Interviewer: The target is a DUF427 domain-containing protein from a Rhodospirillaceae bacterium, and the site consists mostly of strands, with some loop and helix nearby. The binder is a nanobody, numbered sequentially along its chain.

The target sequence is: MSNKSPGFERKPDYPLSISKADGRVQVMYRGEKLAESTRALRMTESTYDPVFYIPKGDVRLELLEATDHSTHCPFKGDASYWSIASGGATAVNAVWAYETPYDEVAEITGALAFYASKVDAIEFDAN

The starting nanobody is: QVQLVESGGGLVQAGGSLRLSCGASGTSDIPYRMGWYRQASGKQRELVASIYKDGGTNYADSVKGRFTISRDNAKNTVYLQMNSLKPEDTAVYYCKASLKEGNYRQVYWGQGTQVTVSS

Modelled complex:
Amino acid sequence: MSNKSPGFERKPDYPLSISKADGRVQVMYRGEKLAESTRALRMTESTYDPVFYIPKGDVRLELLEATDHSTHCPFKGDASYWSIASGGATAVNAVWAYETPYDEVAEITGALAFYASKVDAIEFDAN
Amino acid sequence: QVQLVESGGGLVQAGGSLRLSCGASGTSDIPYRMGWYRQASGKQRELVASIYKDGGTNYADSVKGRFTISRDNAKNTVYLQMNSLKPEDTAVYYCKASLKEGNYRQVYWGQGTQVTVSS
Repeated sequence: MSNKSPGFERKPDYPLSISKADGRVQVMYRGEKLAESTRALRMTESTYDPVFYIPKGDVRLELLEATDHSTHCPFKGDASYWSIASGGATAVNAVWAYETPYDEVAEITGALAFYASKVDAIEFDAN
Repeated sequence: QVQLVESGGGLVQAGGSLRLSCGASGTSDIPYRMGWYRQASGKQRELVASIYKDGGTNYADSVKGRFTISRDNAKNTVYLQMNSLKPEDTAVYYCKASLKEGNYRQVYWGQGTQVTVSS
């Protein structure tokens, strides 16, 4: 294990779980379906609301522009960011992914997550 | 306990009209979008019409000009006025709404109401 989380080392009981969402996730932005997936993962972490992580193949990547913004989580690793650029409008750093996450959360490698406040809706239709 | 309660289905002669209603209860949220889907026997469920919180609408080509969707956000209710009904409109009609669940919106479906158009 070459990429262990220092956060989980200090706090092995930190509440974080990843599972298949078991349904259809859609992300809507300015009248467009930015993402649609039946392969999304759902992460529940601490007391936070769930976050859907969507495989890049189910996202309209042509509407995203990578930025130089980055953040660090001691449990997940370094996040990379994208802005949404559609219809002459930009939602700055609205999308993130962990391209090289810590081993404990390797399942979300490269999957995209969206800030709910920066899109029109994230909708989940459970099976 | 969110519930979608549908009404207005039934049997009608071709050329007639029906008005479907669907109210969302158990929530103070105003749904991002509400809509009607239908499923004829042996076919896949298809969109009939949808309406966004801001009033934007989308219609299936097969119903344009004959069906009108509207909503009353104060009552969390969506309506489908169906005019000039044809036998091919026969289907179970399902209400759909998406309602806030923290940082995402959970989709709910009604139980379905039968619309039967006789010739």

How do they meet?

Designer: Every structure and outcome here is computed, and none is a laboratory measurement. The binder's CDR3 lies along a target strand, with R105 and V107 forming backbone hydrogen bonds to the stretch from I122 to F124. Beside them, binder Y104 rests on a hydrophobic patch, while binder Y32, R33 and S98 gather around target E123. This design is our reference until a candidate improves on it.

Interviewer: What happens with Y32T, S98K and V107A?

Designer: Binder Y32 lies against target M28, D120, A121 and E123, S98 hydrogen-bonds to E123, and V107 sits on target F124 and D125. The set is predicted to be strongly deleterious, with no reliable binding pose. Two smaller side chains probably give up packing, and lysine may not fit the serine's space, but I cannot separate those effects.

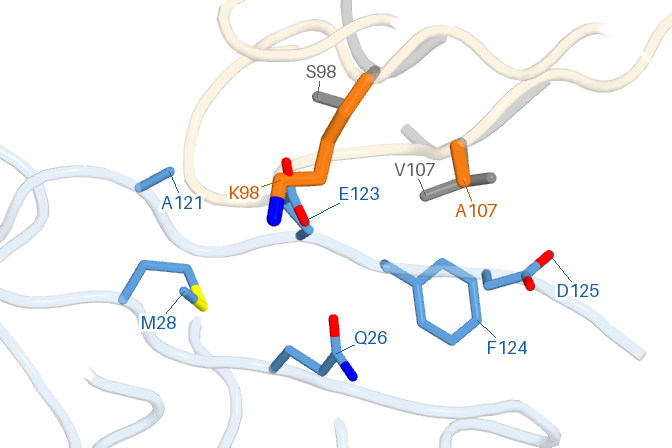
V107A and S98K are laid onto the reference pose near target E123, F124 and D125, with old side chains gray, new ones orange and target residues blue. These views use one predicted model apiece and draw its polar contacts as dashes; the description keeps to bonds found in a majority of the models.

Interviewer: How about Y32G, G102L and Q106S?

Designer: Besides Y32, these replace binder G102, which grazes target D49, and Q106, which hydrogen-bonds to the backbone of target F124. Predicted affinity decreases sharply, and the nanobody cannot be placed with confidence. Losing the aromatic ring may matter, as may losing a glycine that could help CDR3 turn.

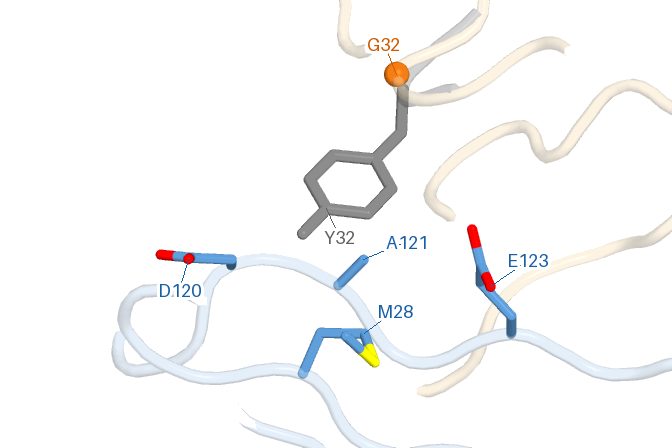
Y32G is overlaid on the reference pose beside target M28, D120, A121 and E123.

Interviewer: And G102V with N103T?

Designer: Next to the lightly engaged G102, binder N103 contacts target D49 and hydrogen-bonds to it and to the backbone of P50. This is a much poorer predicted binder, without a dependable pose. Valine and threonine both branch close to the backbone, so they may resist a turn that glycine and asparagine adopt easily.

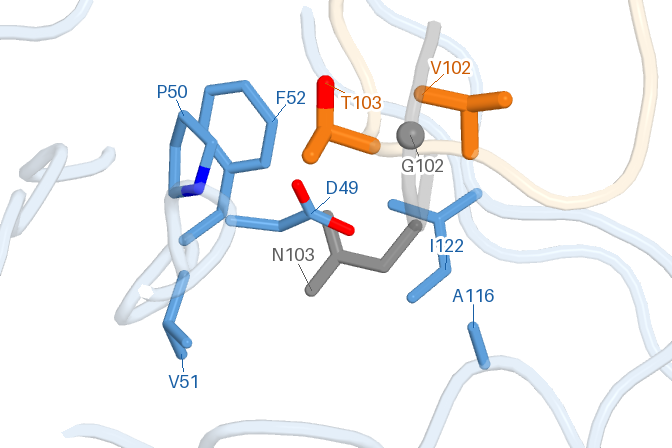
N103T and G102V are placed on the reference pose near target D49, P50 and F52.

Interviewer: What do Y32R, R33I and K53S do?

Designer: Binder Y32 covers the patch around target M28, and R33 forms a hydrogen bond to target Q26 and a salt bridge to E123. K53 has no lasting contact. Predicted affinity falls steeply, leaving no trustworthy contacts to read. Changing both CDR1 residues may remove too much support in this setting, though that is no verdict on either substitution alone.

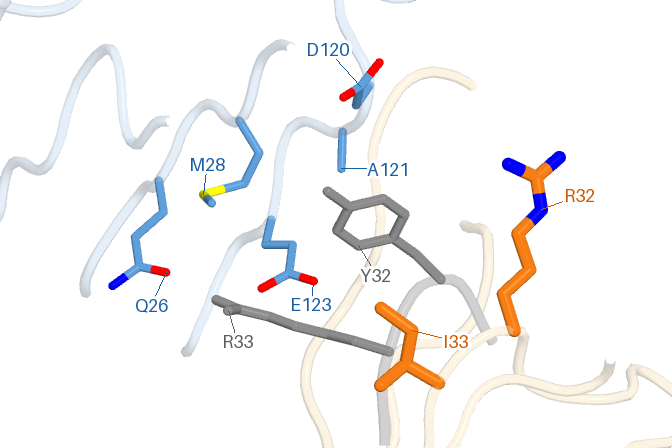
Y32R and R33I appear with target Q26, M28 and E123.

Interviewer: What about Y52F, N103S and R105V?

Designer: Binder Y52 brushes target M28, N103 holds D49 and P50, and R105 pairs with the target strand while leaning on E123. The combination is predicted to be highly deleterious, and its placement is uncertain. Valine can still make backbone bonds in principle, so one possibility is that serine falls short of the asparagine's partners.

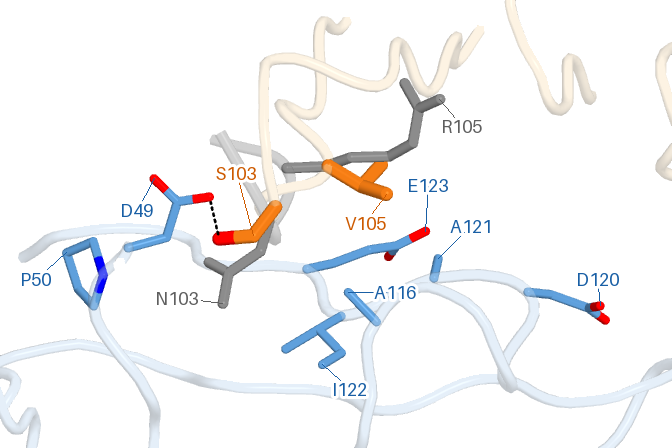
R105V and N103S are shown with target D49, P50, I122 and E123.

Interviewer: Suppose the substitutions are G102L, N103D and R105K.

Designer: These alter the binder's turn beside target D49 and its strand position over E123. The candidate is a far poorer predicted binder, with no convincing pose. Aspartate would bring a negative charge near D49, and leucine might strain the turn, but both explanations are inferences.

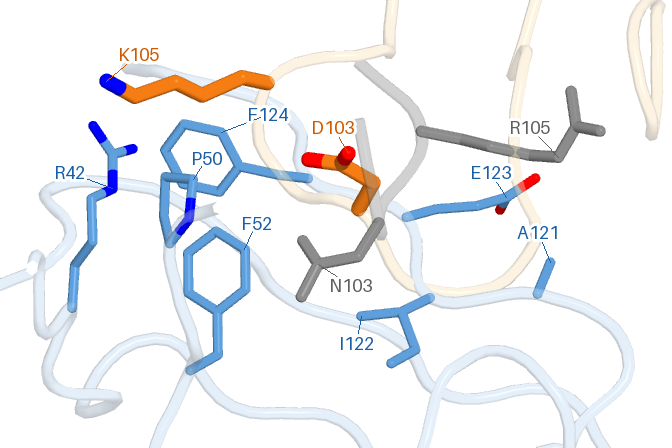
N103D and R105K are superimposed on the reference pose near target P50, F52, I122 and E123.

Interviewer: What comes of Y32R, G56I and R105Y?

Designer: Binder Y32 and R105 both touch target E123, with Y32 also covering M28, D120 and A121. G56 makes no regular contact. Predicted affinity increases, and this candidate becomes the reference. Binder R32 now rests on A121 and forms a salt bridge with E123. Y105 keeps the backbone pairing and lies across A121 and E123, while I56 has no steady partner. A complementary charge and a broad ring over the strand could each help, but they arrive together.

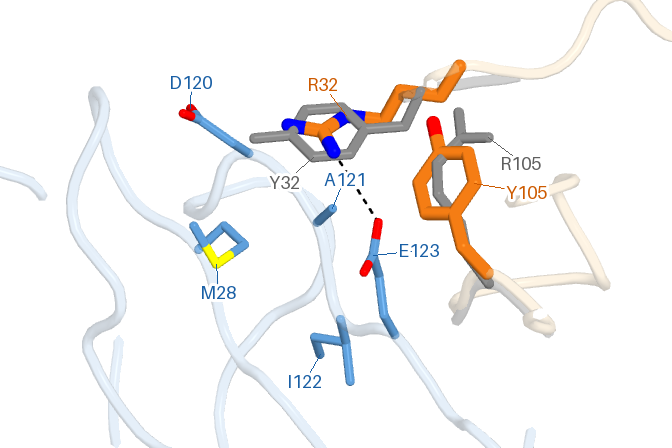
R105Y and Y32R are drawn with target A121, I122 and E123.

Interviewer: From there, what about R33I and Y105L?

Designer: In this reference, binder R33 no longer holds the target steadily, and Y105 covers target A121 and E123. The pair is predicted to be beneficial, so both carry forward. I33 just reaches A121 and E123, and L105 retains the backbone bonds and contact with E123.

The neighbours rearrange too. Binder R32 loses its A121 contact and salt bridge, K96 takes up a salt bridge with E123, and V107 gains packing against that glutamate. This may explain the gain. R33I also appears in an earlier, much poorer candidate, so its surroundings seem to matter.

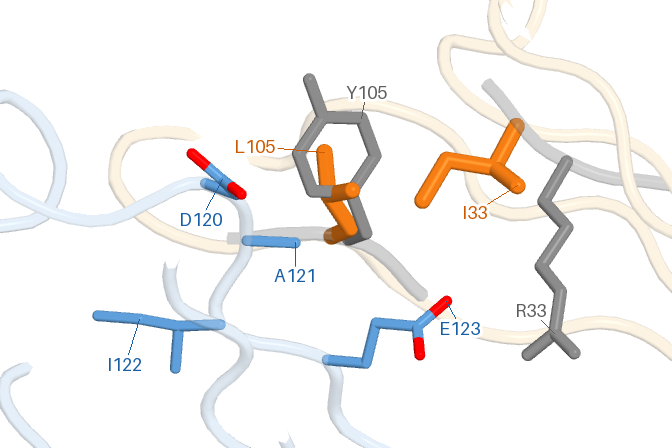
Y105L and R33I are seen beside target D120, A121, I122 and E123.

Interviewer: How do S98Y and Y104A fare?

Designer: Binder S98 hydrogen-bonds to target E123, and Y104 nestles against target P50, F52, I122 and F124. There is a large decrease in predicted affinity, and no credible pose emerges. Alanine would leave that hydrophobic patch mostly uncovered, while tyrosine at 98 could crowd E123.

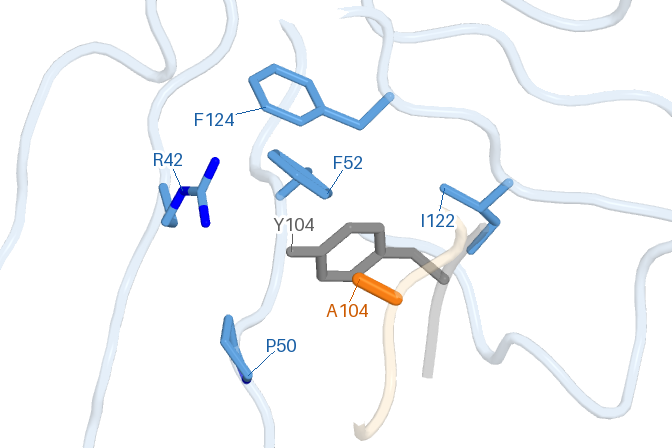
Y104A is laid onto the reference pose among target P50, F52, I122 and F124.

Interviewer: And I33V, Y104R and L105I?

Designer: Binder I33 makes only glancing contact, Y104 covers the hydrophobic patch, and L105 pairs with the target strand. Together these are predicted to be severely deleterious, with the binding geometry unresolved. Two substitutions are conservative, which makes a charged arginine on a nonpolar surface my main suspect, though it is not isolated.

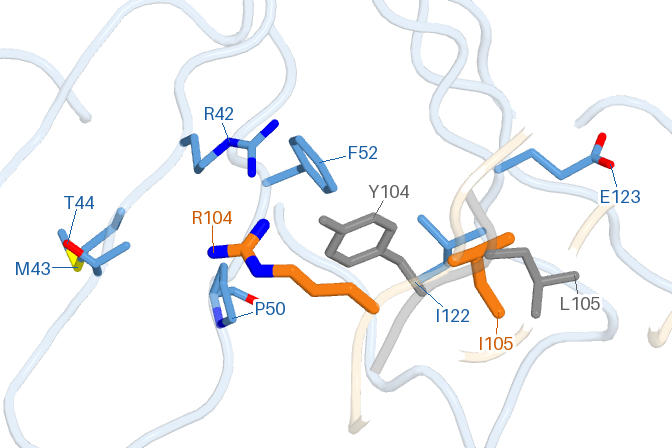
L105I and Y104R are overlaid on the reference pose near target R42, P50, F52 and I122.

Interviewer: What is the effect of E101R with Q106E?

Designer: Binder E101 has no stable partner on the target, and Q106 bonds to the backbone of target F124. The pair is predicted to be neutral, so the reference stays. R101 finds no steady contact either, and E106 only skims F124. Glutamate lacks glutamine's amide donor, which probably explains the missing hydrogen bond.

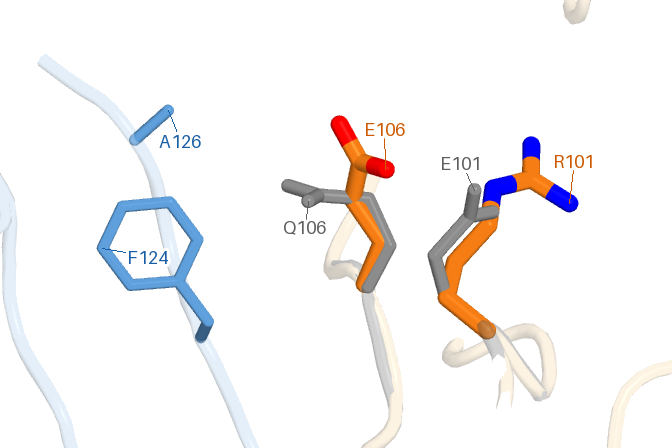
Q106E and E101R are shown with target F124 and A126.

Interviewer: What if Q106E comes with P31A?

Designer: Binder P31 has no persistent contact, and Q106 again starts with its bond to target F124. Predicted affinity is essentially unchanged, and neither substitution is kept. E106 lightly touches target F124 and A126, and binder S98 gains packing against E123. Both neutral candidates suggest that the glutamine's bond is dispensable in this reference.

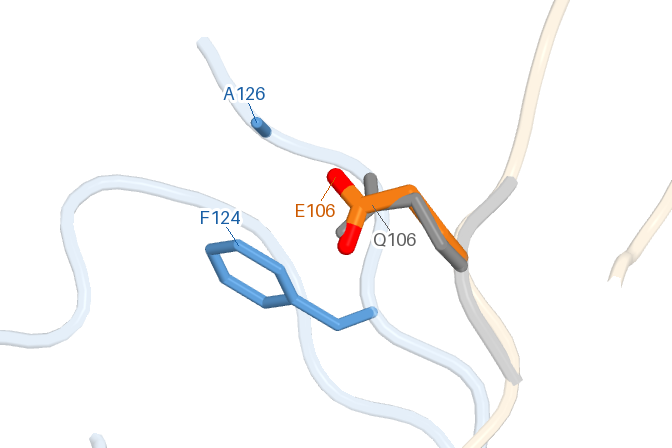
Q106E appears beside target F124 and A126.

Interviewer: How about D54S, L105Y and Q106E?

Designer: Binder D54 has no consistent contact, L105 pairs with the strand and touches target E123, and Q106 bonds to F124. This is a poorer predicted binder, and it is set aside. Y105 adds contact with target A121, and E106 merely grazes F124 and A126. Binder R32 regains A121 and its salt bridge to E123, but K96 loses its own bridge and V107 its packing on E123. That exchange may be unfavorable.

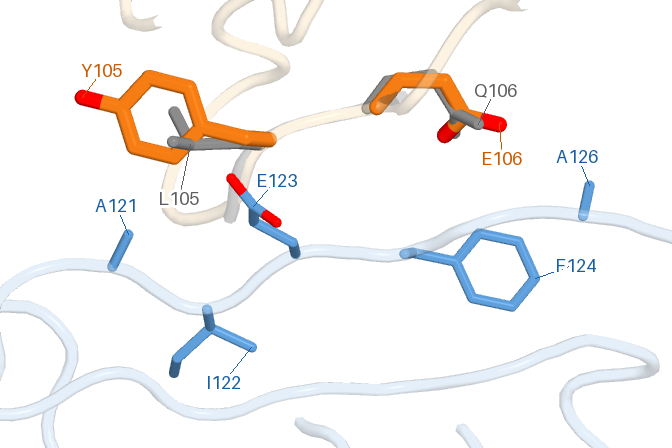
L105Y and Q106E are drawn with target A121, E123, F124 and A126.

Interviewer: What do N103V and L105I give?

Designer: Binder N103 rests against target D49 and bonds to the backbone of P50, while L105 lies over E123. Predicted affinity drops a long way, and no pose is well supported. Valine cannot form a side-chain hydrogen bond, and branching near the backbone at both positions may distort the loop.

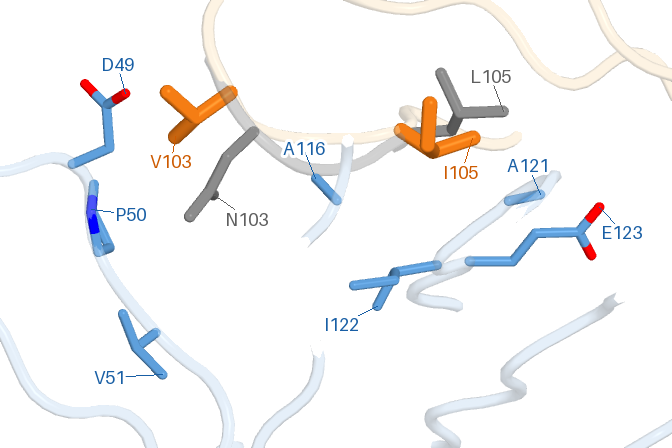
L105I and N103V are seen with target D49, P50, I122 and E123.

Interviewer: And K53D, D54S and L105Y?

Designer: Neither binder K53 nor D54 contacts the target steadily, and L105 has its backbone pairing and contact with target E123. The candidate is a better predicted binder and becomes the reference. Y105 keeps the pairing and covers target A121 and E123, binder S98 adds packing on E123, and the K96 salt bridge survives.

The poorer candidate containing D54S and L105Y differs only in having K53 and E106, so the advantage lies with K53D, retaining Q106, or both. D53 and S54 make no steady contacts, so the interface does not explain any part they play.

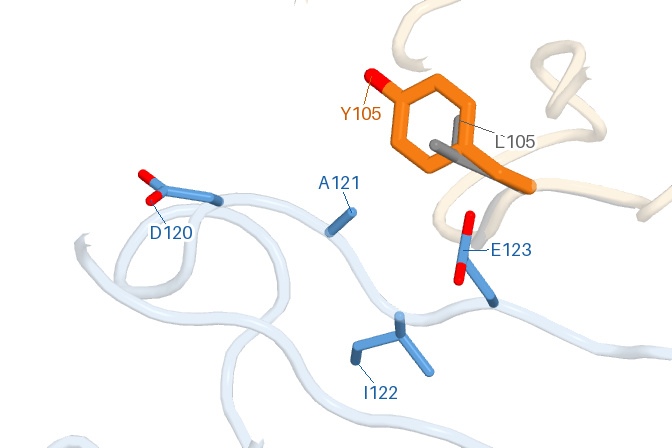
L105Y is shown against target D120, A121, I122 and E123.

Interviewer: What happens with R32N and K96W?

Designer: Binder R32 now hydrogen-bonds to the backbone of target D120, and K96 forms the salt bridge with E123. The pair is predicted to be strongly deleterious, with no reliable pose, so the reference stands. Removing two positive charges beside an acidic stretch is a plausible cause, and tryptophan may also be too bulky.

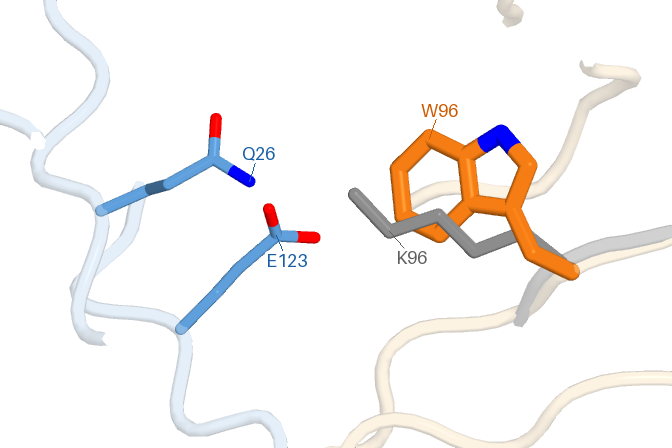
K96W is placed on the reference pose near target Q26 and E123.

Interviewer: Which design comes out best overall?

Designer: It carries Y32R, R33I, K53D, D54S, G56I and R105Y relative to the start. It is a far better predicted binder than the starting nanobody, and its interface is modelled with confidence.

Its sequence is: QVQLVESGGGLVQAGGSLRLSCGASGTSDIPRIMGWYRQASGKQRELVASIYDSGITNYADSVKGRFTISRDNAKNTVYLQMNSLKPEDTAVYYCKASLKEGNYYQVYWGQGTQVTVSS

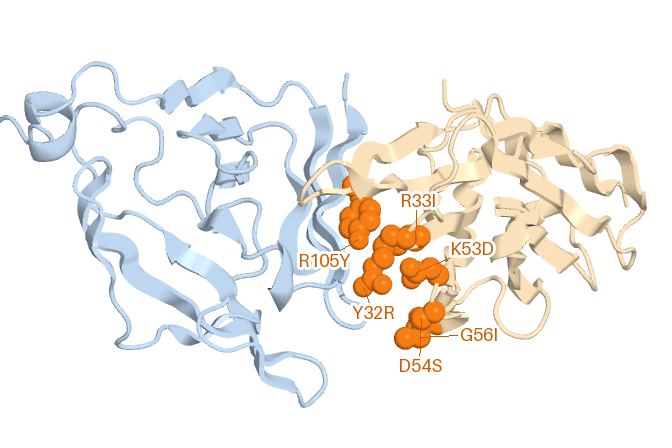
The whole final complex has the target in pale blue and the binder in pale orange, with side chains that differ from the start as orange spheres.

Interviewer: So what does this target want from a binder?

Designer: The predictions favor a CDR3 that pairs with the target strand, using the backbones of binder positions 105 and 107 to bond to target I122 and F124. Tyrosine or leucine can serve at 105, depending on the other substitutions. They also favor keeping aromatic Y104 against target F52, I122 and F124, and asparagine at 103, bonded to the backbone of target P50, with glycine before it. Binder V107 packs along the strand, and framework W109 hydrogen-bonds to target D125.

Around acidic target D120 and E123, the favored arrangement combines positive and small polar side chains: binder K96 for the salt bridge, S98 for a hydrogen bond, and R32 reaching the D120 backbone. Binder positions 31, 101 and 106 appear more tolerant.

The predictions argue against replacing binder G102 or N103, putting a small or charged residue at 104, or adding bulk at 96 or 98. Each of those warnings comes from combined substitutions, so the blame on any single position remains an inference.